Researcher: The target is Rpo11, a subunit of DNA-directed RNA polymerase. Its site is a largely helical surface of hydrophobic and charged side chains, with some strand and loop residues.

Target sequence: MKIEVLEDEDERLKIEVHDNLTLLNLLNENLWKQRGLDYAAYAQDHPYISKPVLVVKSRNPKKALLDAADRIVEDARDLRKQLERELKD

Starting minibinder, 94 residues: SELEELRELREGIEILIEMVERLANGDPEAIAEKAENLQGRFDDDDYFSEIFEEAIEAMELFAEKGKDSEILEILRDLLKLLKDIVDLKIAILQ

Backbone model:
Amino acid sequence: MKIEVLEDEDERLKIEVHDNLTLLNLLNENLWKQRGLDYAAYAQDHPYISKPVLVVKSRNPKKALLDAADRIVEDARDLRKQLERELKD
Amino acid sequence: SELEELRELREGIEILIEMVERLANGDPEAIAEKAENLQGRFDDDDYFSEIFEEAIEAMELFAEKGKDSEILEILRDLLKLLKDIVDLKIAILQ
């Protein structure tokens, strides 16, 4: 997955993600669960031309984004373990 | 450094994905060789070391029970997600 950092400021981070709008949706959902979040949104203006962009505004947007990413991984691990148990008999 | 650890983790995930793909194509012998390679790359107490051990265990279960298991497809999807997350972390921290 190719990611570009478009803005990197103390309380604002903007990233462009080339191929994974689903991941941006998941990141945004998990960011909004955090108490310290000011703002998060993602958009793609032109599906055939522009790349999806996520903006995070908080006191520490890099930490907020990394924490959201860790939560996605933990949830996915838990789901895999649950599905694996159901398939094993 | 944290960034160096993430890059090593990404390489390990790529190896795990290759192991899954080779196993899906009927080549289970690659698992043991590549698993030993992975053990030399990561700290035993690392959080990601646990994920790698779980992945190897799942692939061994698939090899024992046959080749029509949905377990392997679920594992592949998890590893691809994990790789995307590591790519994100590297991009943010570099």
């Amino acid at each position: 997955m190719k990611i570009e950092v478009l803005e990197d400021e103390d309380e604002r981070l903007k990233i462009e993600v080339h191929d994974n709008l689903t991941l941006l949706n998941l990141l945004n959902e998990n960011l909004w669960k955090q108490r310290g979040l000011d703002y998060a949104a993602y958009a793609q203006d032109h599906p055939y031309i522009s790349k999806p962009v996520l903006v995070v505004k908080s006191r520490n947007p890099k930490k907020a984004l990394l924490d959201a990413a860790d939560r996605i991984v933990e949830d996915a691990r838990d789901l895999r373990k649950q599905l694996e148990r159901e398939l094993k008999d | 450094s944290e960034l160096e650890e993430l890059r090593e983790l990404r390489e390990g995930i790529e190896i795990l994905i290759e192991m899954v793909e080779r196993l899906a194509n009927g080549d289970p012998e690659a698992i043991a060789e590549k698993a030993e390679n992975l053990q030399g790359r990561f700290d035993d107490d690392d959080y990601f070391s646990e994920i790698f051990e779980e992945a190897i265990e799942a692939m061994e279960l698939f090899a024992e029970k046959g080749k029509d298991s949905e377990i392997l497809e679920i594992l592949r999807d998890l590893l691809k997600l994990l790789k995307d997350i590591v790519d994100l972390k590297i991009a943010i921290l570099q």

Modeller: All structures and binding effects here are computed, and only experiments could confirm them. Each round mutates the reference, the best binder so far, and mutations carry forward only if the variant comes out ahead.

Researcher: What happens with serine in place of Glu70 and tryptophan in place of Leu93, both on the binder's fourth helix?

Modeller: Glu70 rests against target Leu87, while Leu93 grazes target Leu66. The variant comes out behind in the prediction. Neither replacement holds a steady contact, so it probably gives up packing for nothing in return.

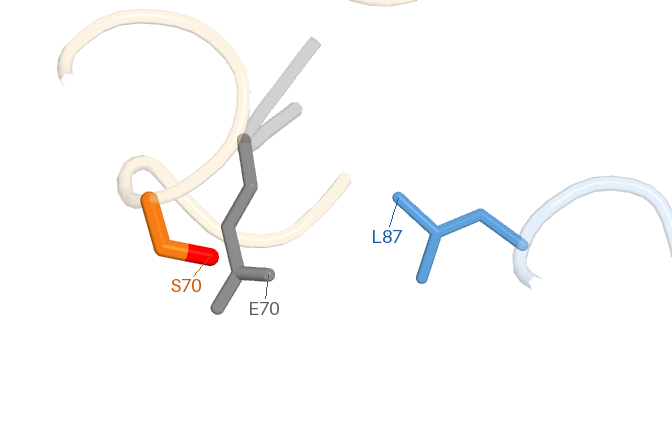
Serine (orange) in place of Glu70 (gray), with target Leu87 (blue). Dashes in these pictures mark polar contacts in a single prediction; the discussion ignores those that don't recur across predictions.

Researcher: And aspartate in place of Tyr47, on the third helix, with tryptophan in place of Lys89, on the fourth?

Modeller: Tyr47 skims target Val73, Glu74 and Arg77. Lys89 touches target Leu66 and forms a salt bridge with target Asp70. This pair is predicted to bind worse. Asp47 has no stable partner, and Trp89 covers target Leu66, Ala69 and Val73, which may not repay the lost charge pairing.

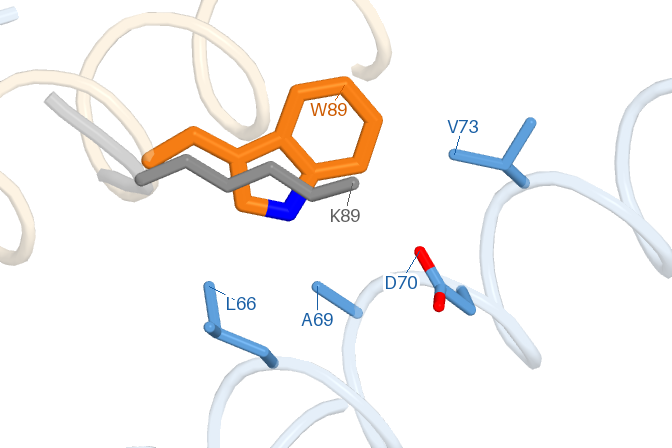
Tryptophan in place of Lys89, with target Leu66, Ala69, Asp70 and Val73.

Researcher: What about arginine in place of Glu50 and serine in place of Leu88?

Modeller: Glu50, on the third helix, brushes target Arg77. Leu88, on the fourth, nestles among target Ile3, Leu27 and Leu65. The prediction puts this variant far behind. It cannot be placed reliably, so its contacts are unknown. Serine may leave a hydrophobic pocket unfilled, and arginine may repel target Arg77.

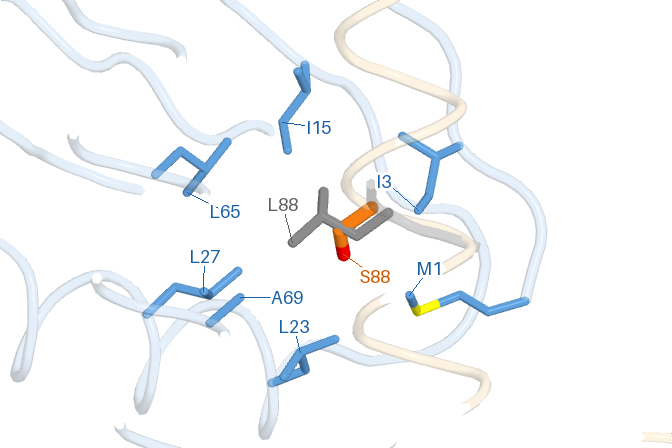
Serine in place of Leu88, overlaid on the earlier pose, with target Ile3, Leu27 and Leu65.

Researcher: Suppose we have valine in place of Leu81 and alanine in place of Leu88?

Modeller: Leu81, also on the fourth helix, meets target Ile72, and Leu88 fills that same pocket. Predicted binding is far worse, again without a trustworthy pose. Both variants that shrink Leu88 suffer heavily, suggesting its bulk matters, though neither changes it alone.

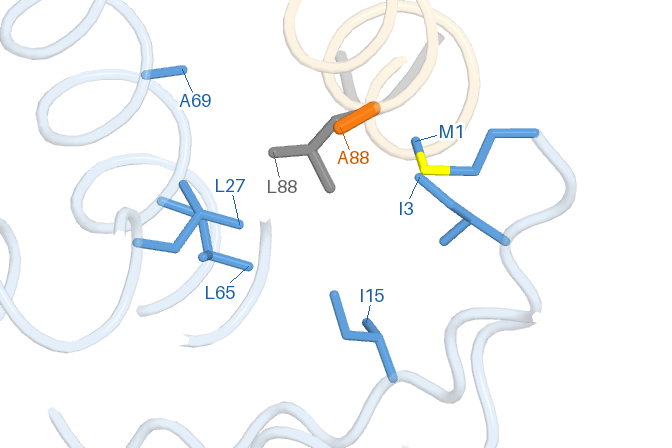
Alanine in place of Leu88, with target Ile3, Leu27 and Leu65.

Researcher: How about tyrosine in place of Ala58 and tryptophan in place of Leu61, on the third helix?

Modeller: Ala58 only just reaches target Arg80 and Glu84, and Leu61 grazes target Lys88. The design is predicted to bind worse. Tyr58 leans on target Glu84 and Trp61 on target Lys88, but binder Ile74, Leu78 and Ile92 lose contacts. Perhaps the large rings shift the fourth helix.

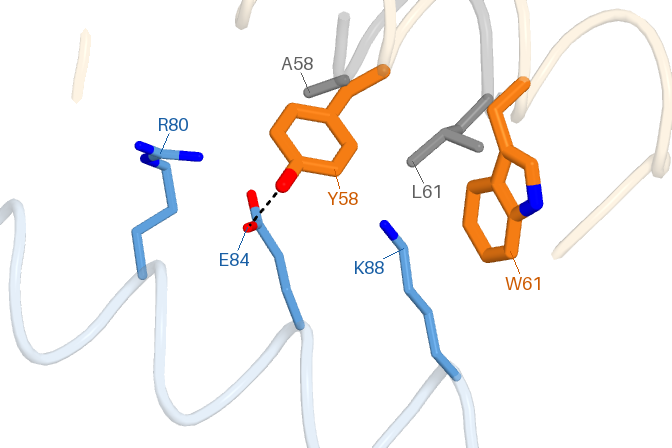
Tyrosine in place of Ala58 and tryptophan in place of Leu61, with target Arg80, Glu84 and Lys88.

Researcher: What comes of leucine in place of Tyr47 and lysine in place of Ile71?

Modeller: Tyr47 has only its glancing contacts, while Ile71, on the fourth helix, lies against target Glu84 and Leu87. This variant comes out ahead in the prediction and becomes the reference. Leu47 settles onto target Val73 and Glu74, Lys71 still touches target Leu87, and binder Phe48, Glu50 and Leu93 gain contacts. Leucine may fit more closely, and lysine may suit the acidic neighbourhood, but their shares cannot be separated.

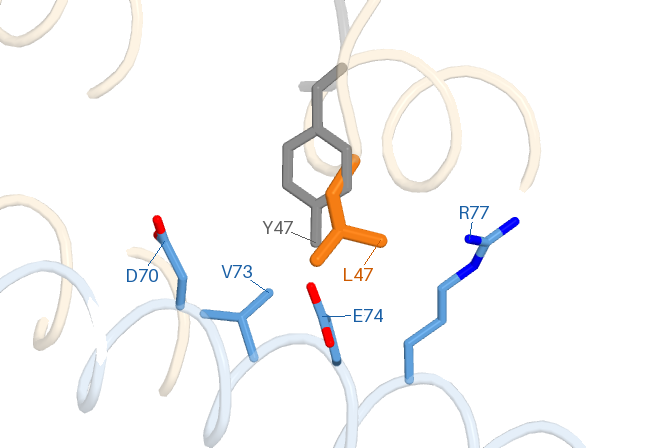
Leucine in place of Tyr47, with target Asp70, Val73, Glu74 and Arg77.

Researcher: And methionine in place of Lys67, with isoleucine in place of Leu78?

Modeller: Lys67 sits in a loop without lasting target contact. Leu78, on the fourth helix, presses on target Ala76, Arg77 and Arg80. In the prediction, the pair falls behind. Ile78 meets target Leu79 and Arg80, and binder Leu47 loses its packing. As Met67 also lacks a partner, isoleucine's branching near the backbone is the likelier cause.

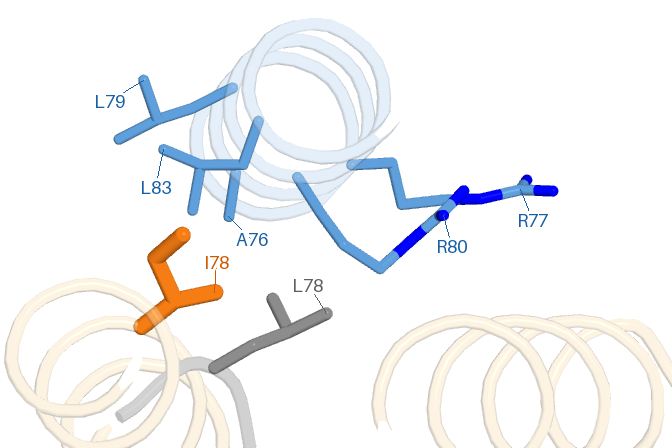
Isoleucine in place of Leu78, with target Ala76, Arg77, Leu79 and Arg80.

Researcher: What about alanine in place of Glu54 and asparagine in place of Asp87?

Modeller: Glu54, on the third helix, forms salt bridges with target Arg77, Arg80 and Lys81. Asp87, on the fourth, hydrogen-bonds to the backbone of target Met1. The variant is predicted to bind far worse. Ala54 merely touches target Arg80, and Asn87 hardly reaches target Met1 and Ile3. Losing either acid's polar interactions could account for it.

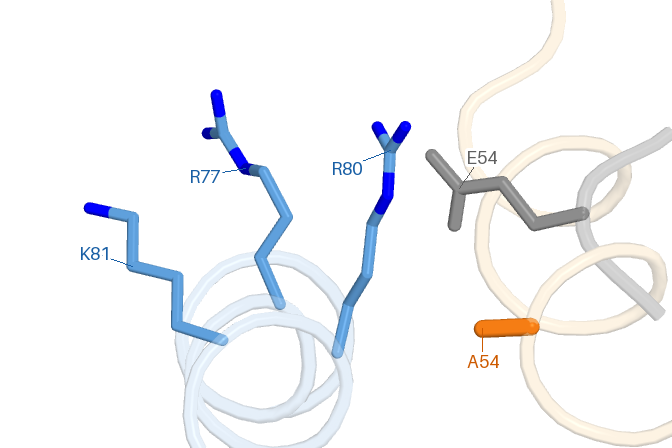
Alanine in place of Glu54, with target Arg77, Arg80 and Lys81.

Researcher: Suppose we have threonine in place of Ala58 and lysine in place of Ile74?

Modeller: Ala58 brushes target Arg80, and Ile74, on the fourth helix, contacts target Arg80 and Leu83. Predicted to bind better, this design becomes the reference. Thr58 rests on target Arg80 and hydrogen-bonds to it, while Lys74 stays against target Leu83. Binder Glu54 and Leu61 gain packing as Leu47 and Phe48 lose theirs. The new hydrogen bond plausibly helps, though either mutation could drive the gain.

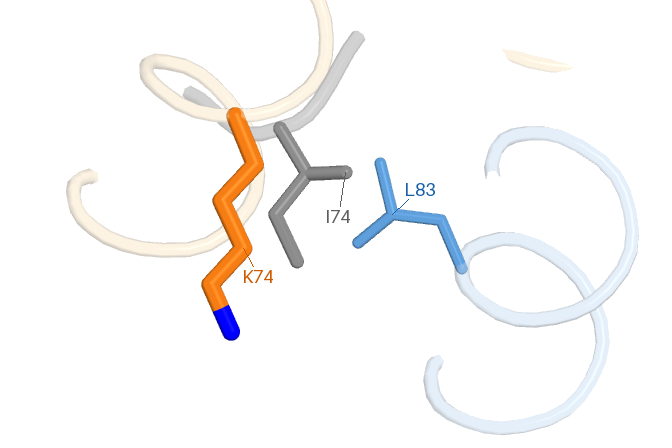
Lysine in place of Ile74, with the old binder overlaid on the new pose beside target Leu83.

Researcher: What happens with glycine in place of Phe62 and isoleucine in place of Leu78?

Modeller: Phe62, on the third helix, contacts target Leu87, and Leu78 now lies against target Ala76, Leu79 and Arg80. The result comes out behind in the prediction. Ile78 keeps those partners, but Gly62 scarcely reaches target Leu87. Glycine removes the ring and may also loosen the helix.

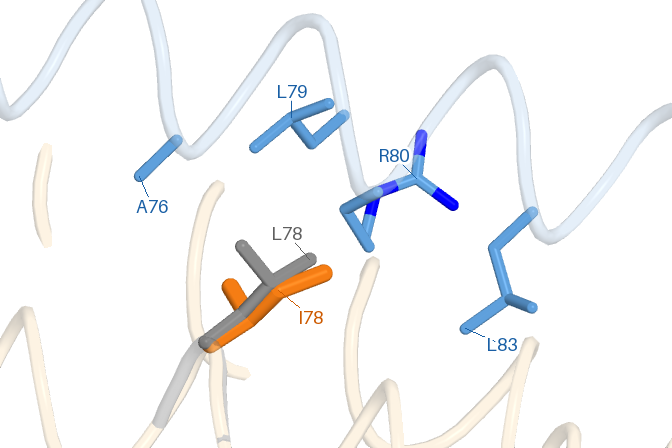
Isoleucine in place of Leu78, with target Ala76, Leu79, Arg80 and Leu83.

Researcher: And serine in place of Ala55, together with glycine in place of Phe62?

Modeller: Ala55, on the same helix, grazes target Arg80, while Phe62 covers target Leu87. Here predicted binding is far worse. Ser55 remains a marginal contact, and Gly62 has no steady one. Glycine is again suspect, and serine, a poorer helix former than alanine, may compound the damage.

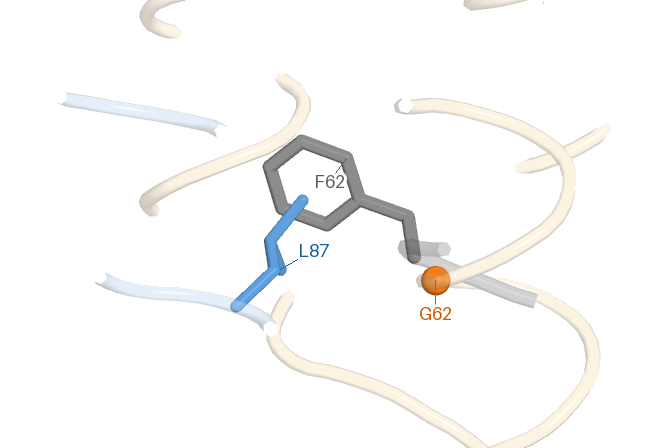
Glycine in place of Phe62, with target Leu87.

Researcher: How about isoleucine in place of Leu75 and threonine in place of Ala91, on the fourth helix?

Modeller: Leu75 lightly touches target Arg80 and Leu83, and Ala91 sits against target Ile3. This one lands far behind in the prediction. Thr91 retains its partner, Ile75 has none, and binder Glu54 and Thr58 lose their salt bridge and hydrogen bond. Both replacements branch near the backbone, which may strain the helix.

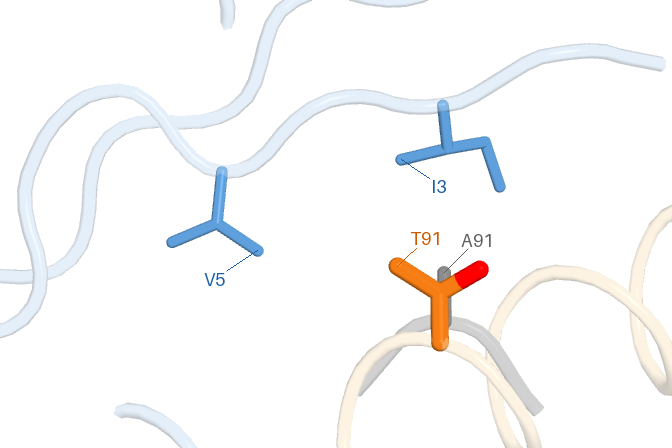
Threonine in place of Ala91, with target Ile3 and Val5.

Researcher: What comes of tryptophan in place of Leu81 and glutamine in place of Asp84?

Modeller: Leu81 contacts target Leu26 and Ile72. Asp84, a turn along, touches target Met1 and hydrogen-bonds to target Asn20. The pair is predicted to bind far worse. Gln84 preserves both interactions, whereas Trp81 lies on target Thr22, Leu23 and Leu26, and binder Glu54 loses its salt bridge. The ring may be too large for leucine's space.

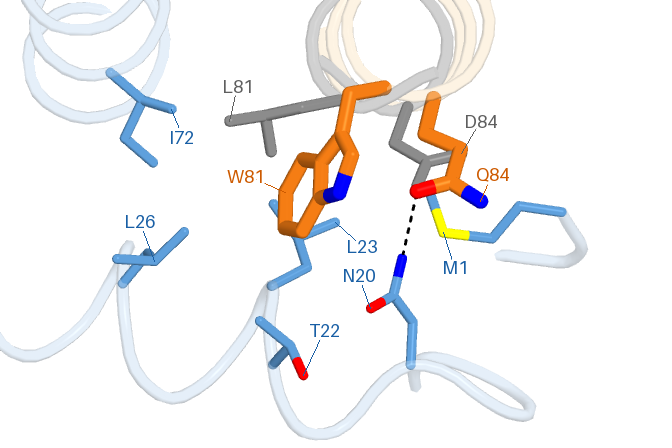
Tryptophan in place of Leu81 and glutamine in place of Asp84, with target Met1, Asn20, Thr22, Leu23, Leu26 and Ile72.

Researcher: And glutamate in place of Arg7, with threonine in place of Ile51?

Modeller: Arg7, on the first helix, has no regular target partner, while Ile51, on the third, leans on target Arg77. The prediction places the variant behind. Glu7 stays unengaged and Thr51 only skims that arginine, so reduced packing seems the likelier explanation.

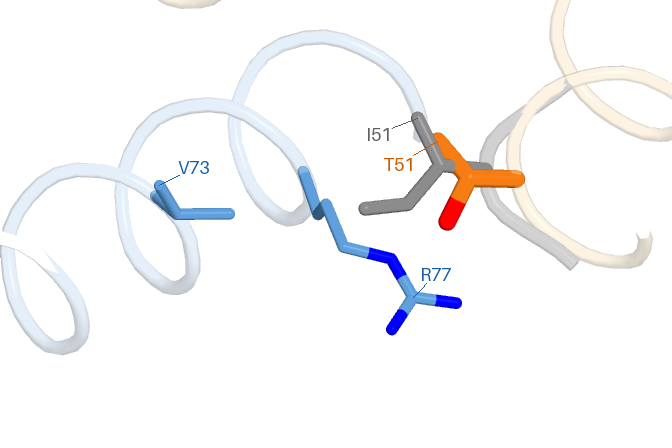
Threonine in place of Ile51, with target Val73 and Arg77.

Researcher: Suppose we have methionine in place of Leu61 and leucine in place of Lys74?

Modeller: Leu61 now spans target Glu84, Leu87 and Lys88, and Lys74 touches target Leu83. This design is predicted to bind worse. Leu74 reaches target Arg80 and Leu83, but Met61 disengages and binder Phe62 leaves target Leu87. Those losses may outweigh the added packing.

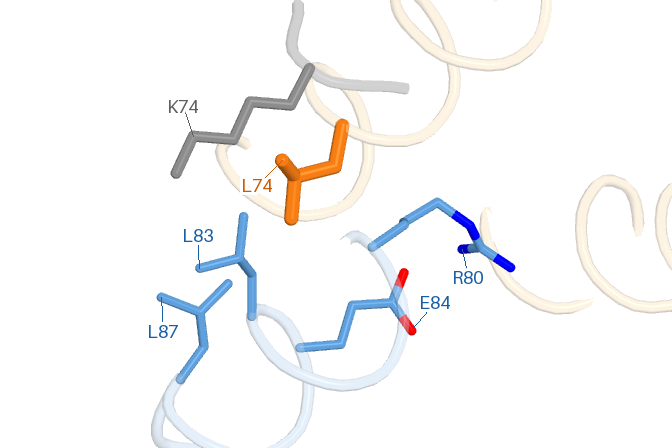
Leucine in place of Lys74, with the old binder overlaid on the new pose beside target Arg80, Leu83, Glu84 and Leu87.

Researcher: What about aspartate in place of Glu57 and serine in place of Leu78?

Modeller: Glu57, on the third helix, lies near the like charge of target Glu84. Leu78 fits against target Ala76, Leu79 and Arg80. The variant comes out far behind in the prediction. Asp57 remains near that charge, and Ser78 hydrogen-bonds to target Arg80 while binder Thr58 stops doing so. A polar bond probably cannot replace leucine's hydrophobic packing.

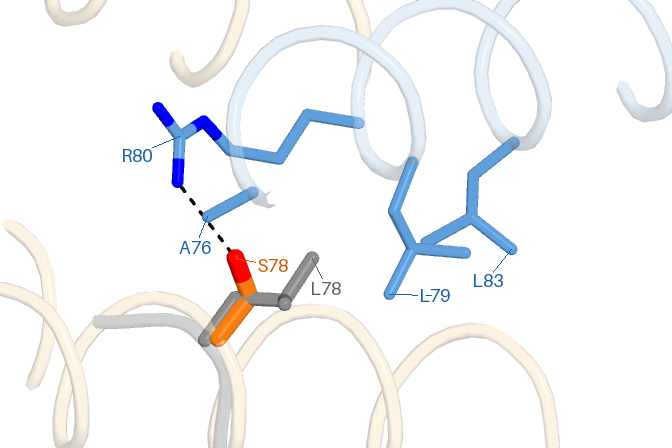
Serine in place of Leu78, with target Ala76, Leu79, Arg80 and Leu83.

Researcher: Which design is best overall?

Modeller: It carries leucine in place of Tyr47, threonine in place of Ala58, and lysine in place of both Ile71 and Ile74. It is predicted to bind far better than the start, with a confidently modelled interface.

Final sequence: SELEELRELREGIEILIEMVERLANGDPEAIAEKAENLQGRFDDDDLFSEIFEEAIETMELFAEKGKDSEKLEKLRDLLKLLKDIVDLKIAILQ

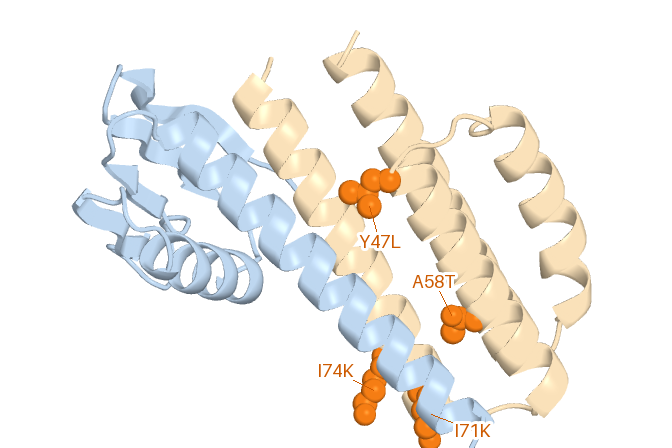
The final complex, with the target pale blue, the binder pale orange and the changed side chains as orange spheres.

Researcher: So what does this target want from a binder?

Modeller: The predictions favor a hydrophobic stripe along the binder's fourth helix: leucines at 78, 81 and 88, supported by Leu82, Ile85, Ala91 and Ile92. Beside it, binder Asp84 and Asp87 supply hydrogen bonds, Lys89 pairs with target Asp70, and Lys71 and Lys74 lie against target Leu83.

On the third helix, they favor nonpolar Ile51, acidic Glu54 and hydrogen-bonding Thr58 facing target Arg77 and Arg80, with hydrophobic Leu61 and Phe62 covering target Leu87.

They disfavor shrinking the central leucines, removing salt bridges, adding bulky rings, putting glycine at 62, or branching near the backbone at 75, 78 or 91. Because the mutations come in pairs, each preference for a single position remains an inference.